Student: The target is a Sphingobacteriaceae transcriptional regulator with an XRE-family helix-turn-helix domain. Its sequence, possibly only part of the protein, is: MKIVYQSTYQLIGNNIKRLRKEQGLSQEELANRCERIDRSKISDIENAKEDFMLSTLLEVCAALDQELSVVCSLPSPKATHE

The starting binder is an antibody Fv, numbered sequentially along each chain: VH: QVQLTESGPGLVAPSQSLSITCTVSGFSLSFNFMHWVRQPPGKGLEWLVVIAVFGDTYYNSALKSRLSISKDNSKSQVFLKMNSLQTDDTAMYYCARDYSLAYWGQGTTLTVSS VL: DIELTQSPATLSVTPGDSVSLSCRASQSIKKEFHWYQQKSHESPRLLIKYASKLNSGIPSRFSGSGSGTDFTLSINSVETEDFGMYFCQQSKGPPRTFGGGTKLEIK

Structure prediction before any mutation:
Amino acid sequence: MKIVYQSTYQLIGNNIKRLRKEQGLSQEELANRCERIDRSKISDIENAKEDFMLSTLLEVCAALDQELSVVCSLPSPKATHE
Amino acid sequence: QVQLTESGPGLVAPSQSLSITCTVSGFSLSFNFMHWVRQPPGKGLEWLVVIAVFGDTYYNSALKSRLSISKDNSKSQVFLKMNSLQTDDTAMYYCARDYSLAYWGQGTTLTVSS
Amino acid sequence: DIELTQSPATLSVTPGDSVSLSCRASQSIKKEFHWYQQKSHESPRLLIKYASKLNSGIPSRFSGSGSGTDFTLSINSVETEDFGMYFCQQSKGPPRTFGGGTKLEIK
């Protein structure tokens, strides 16, 4: 992976992990929804250890019921109480 | 903007084969799960089959010997074929999108009758 | 196959009442569970996904709860447009299965 993109890959990985956990899925359960991605690949993506193909990311998005734009976006701002 | 539209023959004789098409717009079939679900008149819903993003297919085992699903990404079409039709295959046939079946077509009626 | 048992089969209510619909799975499906509405002569409409997540565009008077085997759909203050059939569906095990439905009808 090119180091200039490490923070972007970590953002994507963190979003995937957050969205997976919101559905109560283990990494293996998410991988089981996928055709070309196993549990270890999910782990590597979540931890920004892999320079994955776009098609890999799109398959994960489909498996999560999420749009690509959501997975690539900064997390929502903290709720304000004001 | 997301639209799914089923079309089929309407009326078919027993023992014949069915071919139903789901035409989609507003999204790419390359990025979504697609399902077929049927509903006999006045009855509940029965899941038939899913085709995944890369084309892998998973069938309801009770019907697997008679069903096939395919898609043509360039035509934005998903196809259901069913062989050896009987009168109890009479139903509304729906296509649906996403792992959670979040989008549904309007359905197309199949009547199997002599 | 994982069986889904919906109860009651029919609920007769007056608009403004609050109701709960039940669905029970024959084995644990964790949160692989979804609720659909179907009005007369219409296709199904996804209401709640993954047991409790409200689908986009669905009124907030609908809510879902449960995990494992016991699931509930709640409708706070039923409106006239809410009458129709309600189906639960599980996506845990192949094949996917639906419950037999609960009819919500006007009293």

Where is the site?

Tutor: It spans helices and loops, including target Glu22 to Ser26, Glu29, Arg33, Glu35, Leu58, Glu59, Ala62, Ala63 and Asp65. Every structure and outcome here is computed, with nothing measured in a lab.

Student: Call the best design so far the template. Does heavy-chain Asp98 to Leu, with Tyr99 to Trp, loosen its hold?

Tutor: No, the predicted hold is about the same, so the template stays. In CDR-H3, Leu98 replaces a like-charge approach to target Asp65 with packing. Trp99, like tyrosine, lies against target Arg33 and makes a backbone hydrogen bond to Asp65. Neither mutation's effect is isolated.

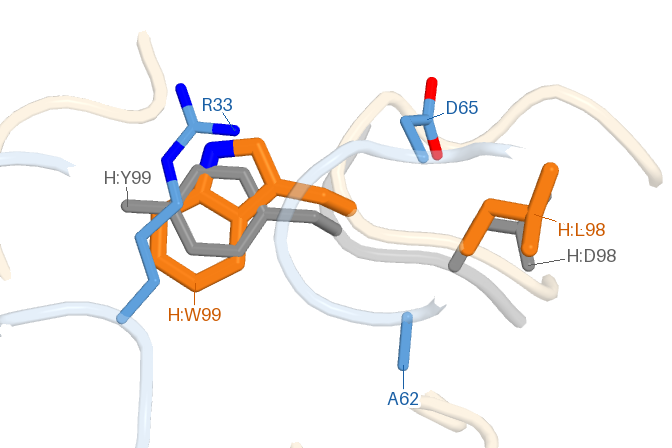
Heavy-chain Asp98 to Leu and Tyr99 to Trp near target Arg33, Ala62 and Asp65, with old side chains gray, new ones orange and target residues blue. In every panel, a dashed line is a polar contact in that particular model; the description keeps to bonds found in a majority of the models.

Student: Predict the outcome of heavy-chain Asp56 to Lys on complex formation.

Tutor: Complex formation is predicted to be favoured, and this mutant becomes the template. The CDR-H2 aspartate sits close to target Glu35, acid against acid. Lysine keeps the packing and backbone hydrogen bond there without that repulsion, which probably helps even though no salt bridge appears.

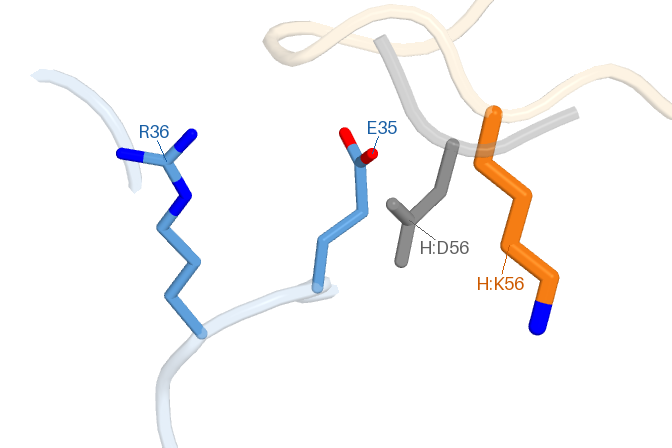
Heavy-chain Asp56 to Lys beside target Glu35 and Arg36.

Student: How does heavy-chain Phe33 to Leu compare with the template?

Tutor: Its predicted affinity falls far short. Both side chains reach target Ala62 from CDR-H1, though nearby heavy-chain Phe31 loses a contact with target Ser55. The contacts hardly explain so large a drop; perhaps a flat ring fits this surface better.

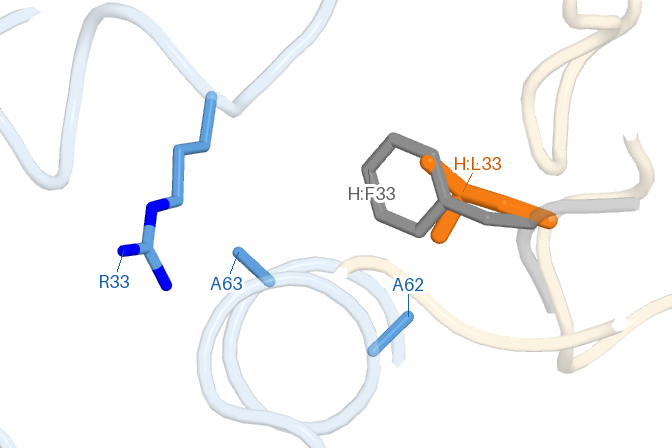
Heavy-chain Phe33 to Leu with target Arg33, Ala62 and Ala63.

Student: True or false: heavy-chain Val53 to Ile would cost some binding.

Tutor: False; it gains predicted binding and joins the template. In CDR-H2, valine makes a backbone hydrogen bond to target Glu35, whereas isoleucine packs against target Glu59 and Ala62. Its extra carbon plausibly bridges a gap to that helix. Heavy-chain Phe33 also now reaches target Ala63.

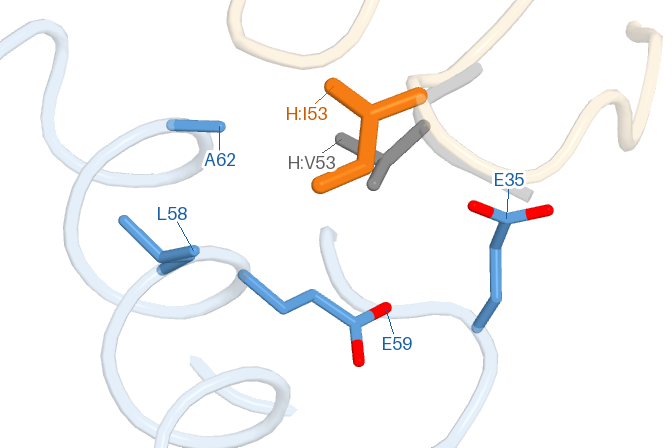
Heavy-chain Val53 to Ile among target Glu35, Leu58, Glu59 and Ala62.

Student: True or false: heavy-chain Tyr99 to Gln would boost affinity.

Tutor: False; predicted affinity goes down. Glutamine keeps the Arg33 contact and backbone bond to Asp65, and even adds packing on Asp65. No lost contact explains it, but an aromatic face may suit the target's arginine better than an amide does.

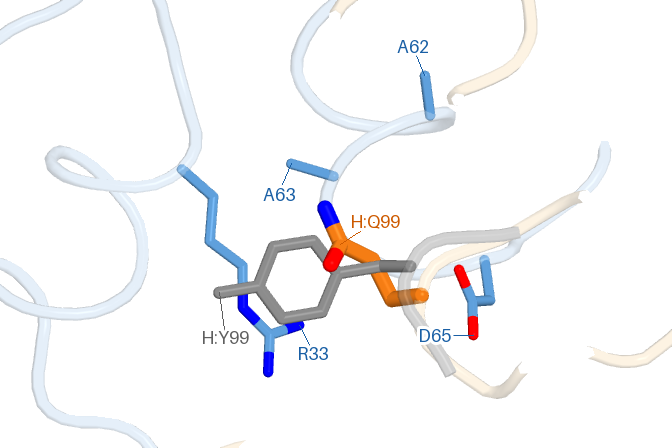
Heavy-chain Tyr99 to Gln with target Arg33, Ala62, Ala63 and Asp65.

Student: Does heavy-chain Lys56 to Gly reduce the hold?

Tutor: Yes, the modelled hold is greatly reduced. The backbone bond to target Glu35 survives, but the packing there goes, and heavy-chain Ile53 leaves target Ala62. So removing the original acid seems insufficient: lysine's length or positive charge probably matters too.

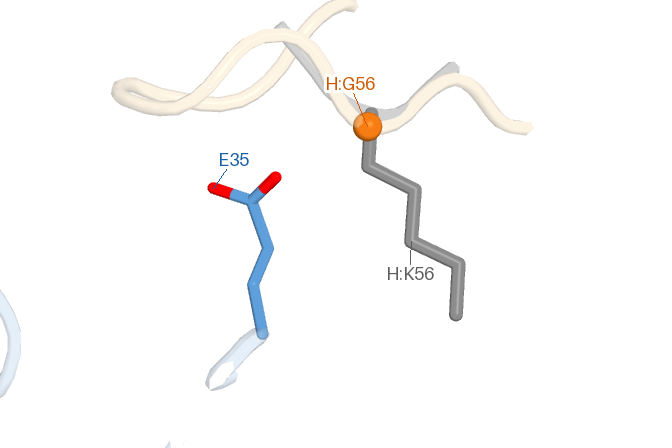
Heavy-chain Lys56 to Gly beside target Glu35.

Student: Predict the outcome of heavy-chain Phe33 to Leu now that Ile53 is present.

Tutor: Complex formation is predicted to be strongly disfavoured. Phenylalanine covers target Ala62 and Ala63, while leucine now makes no lasting contact with the target. Alanines offer only small methyl groups, so the binder probably has to supply the reach.

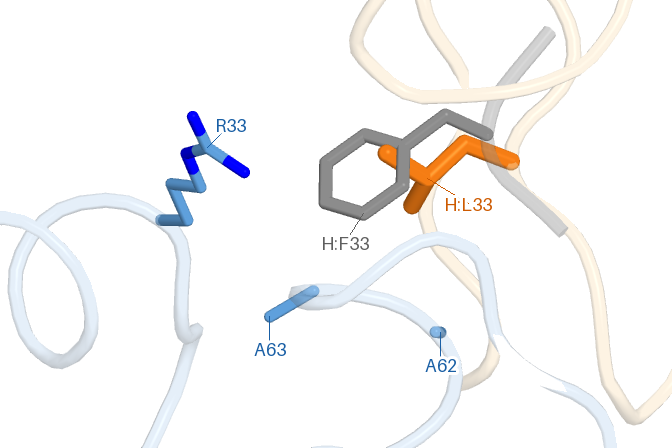
Heavy-chain Phe33 to Leu, in the Ile53 template, with target Arg33, Ala62 and Ala63.

Student: How does heavy-chain Phe54 to Leu, with Tyr99 to Ile, compare?

Tutor: It falls far below the template in predicted affinity. Leu54 in CDR-H2 keeps target Glu35 and Arg36 but loses Glu59. Ile99 retains tyrosine's contacts and adds packing on Asp65. Two aromatic rings go at once, so either loss could be responsible.

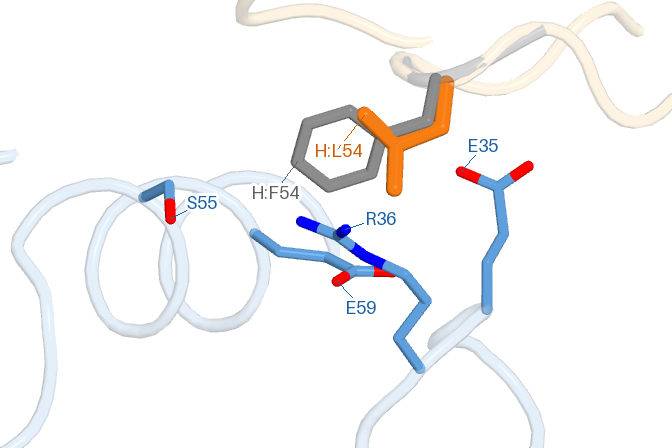
Heavy-chain Phe54 to Leu with target Glu35, Arg36, Ser55 and Glu59.

Student: True or false: heavy-chain Phe33 to Val would cost some binding.

Tutor: True, predicted binding is lost. Valine holds neither target Ala62 nor Ala63. Heavy-chain Tyr99 picks up Ala63, which may explain why this smaller residue costs less than leucine.

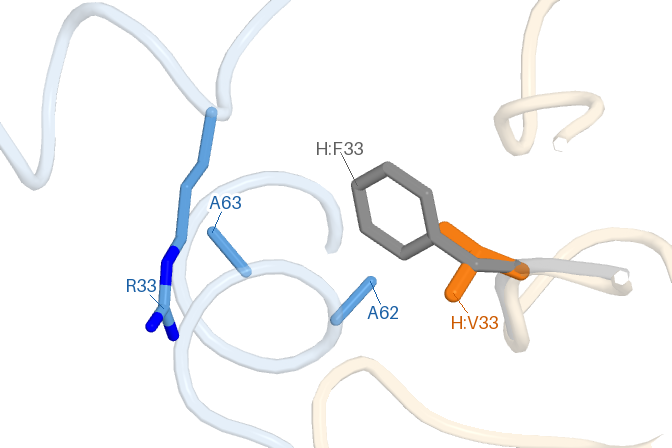
Heavy-chain Phe33 to Val with target Arg33, Ala62 and Ala63.

Student: True or false: heavy-chain Phe33 to Met, with light-chain Lys92 to Arg, would boost affinity.

Tutor: False; computed affinity drops. Methionine reaches target Ala62 but misses Ala63, and heavy-chain Tyr99 loses its backbone bond to target Asp65. Arg92 in CDR-L3 keeps lysine's salt bridge with target Glu29. The other mutants at position 33 make the missing ring a suspect, but this pair cannot settle it.

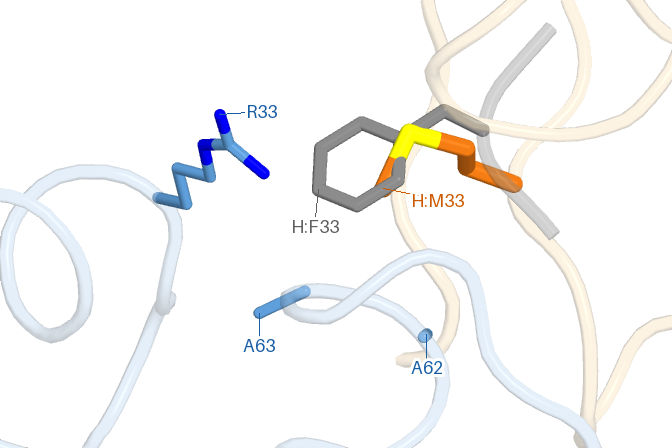
Heavy-chain Phe33 to Met with target Arg33, Ala62 and Ala63.

Student: Does heavy-chain Gly55 to Tyr weaken the hold?

Tutor: Yes, the predicted hold is weaker. Both residues make a backbone hydrogen bond to target Glu35, and the ring adds no contact. Glycine may allow a CDR-H2 turn that tyrosine strains.

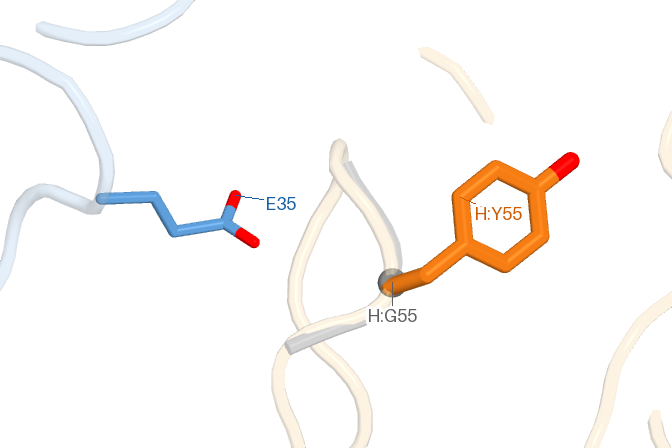
Heavy-chain Gly55 to Tyr beside target Glu35.

Student: Predict the outcome of heavy-chain Tyr99 to Lys.

Tutor: Complex formation is predicted to be heavily disfavoured. No reliable arrangement emerges, so lysine's contacts are unknown. Tyrosine rests on target Arg33, and a positive charge there could be repelled, despite the nearby Asp65.

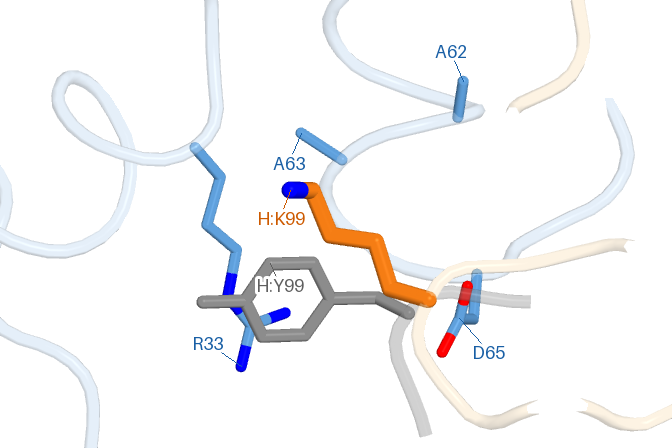
Heavy-chain Tyr99 to Lys with target Arg33, Ala62, Ala63 and Asp65.

Student: How does heavy-chain Ala52 to Pro compare with the template?

Tutor: Its expected affinity is far lower. Both residues touch target Glu35, so the local contacts give no explanation. Proline may distort CDR-H2 and shift the binder, as the light chain loses contact with target Leu25 and a hydrogen bond to Gln23.

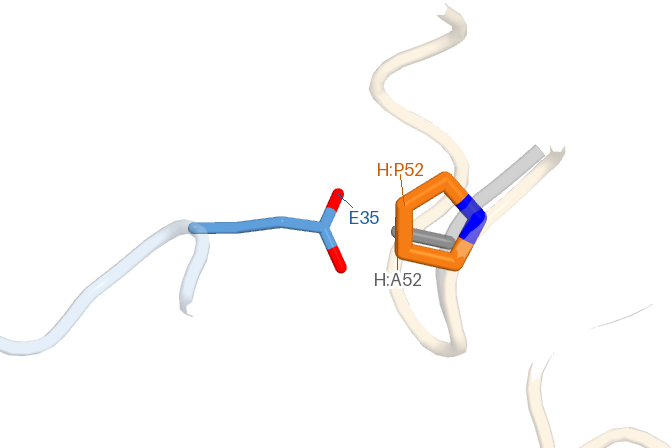
Heavy-chain Ala52 to Pro beside target Glu35.

Student: True or false: heavy-chain Ser100 to Gly, with light-chain Lys53 to Glu, would cost some binding.

Tutor: True, much predicted binding is lost, and the model cannot place the binder with confidence. Ser100 in CDR-H3 bonds to target Asp65 through both backbone and side chain, and glycine lacks the hydroxyl. Lys53 in CDR-L2 forms a salt bridge with target Glu22, which glutamate would repel. Either could do the damage.

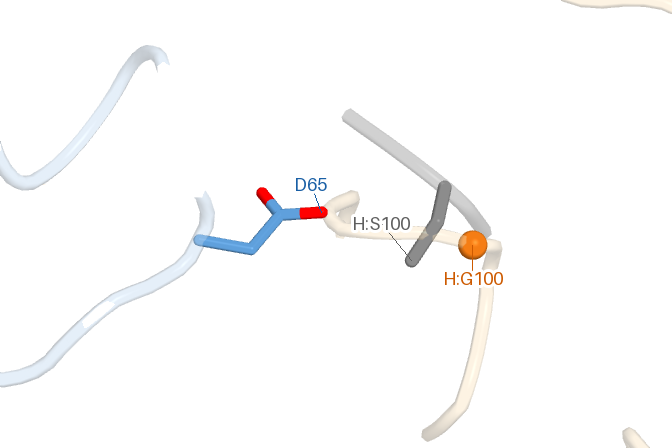
Heavy-chain Ser100 to Gly, overlaid on the template's pose, beside target Asp65.

Student: True or false: light-chain Glu32 to Gln, with Tyr50 to His, would boost affinity.

Tutor: True, predicted affinity goes up, and both mutations are kept. In CDR-L1, Gln32 still packs against target Leu25, trades a salt bridge with Arg33 for a hydrogen bond, and removes a negative charge near Glu29. His50 in CDR-L2 keeps its packing on target Gln23 but lacks tyrosine's hydrogen bonds to Gln23 and Arg33. Less repulsion is a plausible cause, though neither mutation is tested alone.

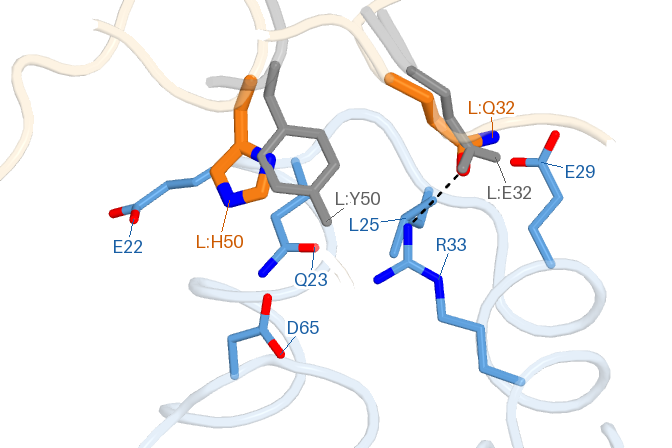
Light-chain Glu32 to Gln and Tyr50 to His with target Glu22, Gln23, Leu25, Glu29, Arg33 and Asp65.

Student: Which design is best overall?

Tutor: The one with heavy-chain Ile53 and Lys56 and light-chain Gln32 and His50. It is predicted to bind far better than the start, with a confidently modelled interface: VH: QVQLTESGPGLVAPSQSLSITCTVSGFSLSFNFMHWVRQPPGKGLEWLVVIAIFGKTYYNSALKSRLSISKDNSKSQVFLKMNSLQTDDTAMYYCARDYSLAYWGQGTTLTVSS VL: DIELTQSPATLSVTPGDSVSLSCRASQSIKKQFHWYQQKSHESPRLLIKHASKLNSGIPSRFSGSGSGTDFTLSINSVETEDFGMYFCQQSKGPPRTFGGGTKLEIK

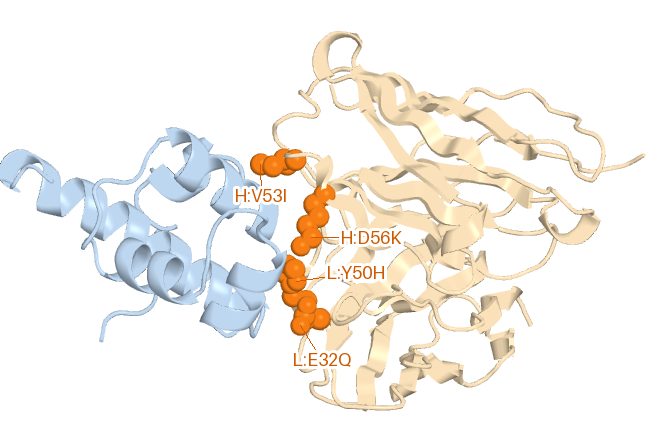
The whole final complex, target pale blue and binder pale orange, with side chains that differ from the start as orange spheres.

Student: What does this target want from a binder?

Tutor: The predictions favour heavy-chain Phe33 and Ile53 over the target helix around Ala62, and an aromatic ring at heavy-chain 99 against target Arg33. Around target Glu35, they favour heavy-chain Lys56, with Ala52 and Gly55 left small.

With less certainty, because the mutations come in pairs, they support heavy-chain Phe54 across target Glu35, Arg36 and Glu59, and Ser100 bonding to target Asp65. The same goes for light-chain Lys53 facing target Glu22, and neutral Gln32 with His50.

They argue against an acid or glycine at heavy-chain 56, lysine or glutamine at 99, proline at 52, tyrosine at 55, and aliphatic replacements for Phe33.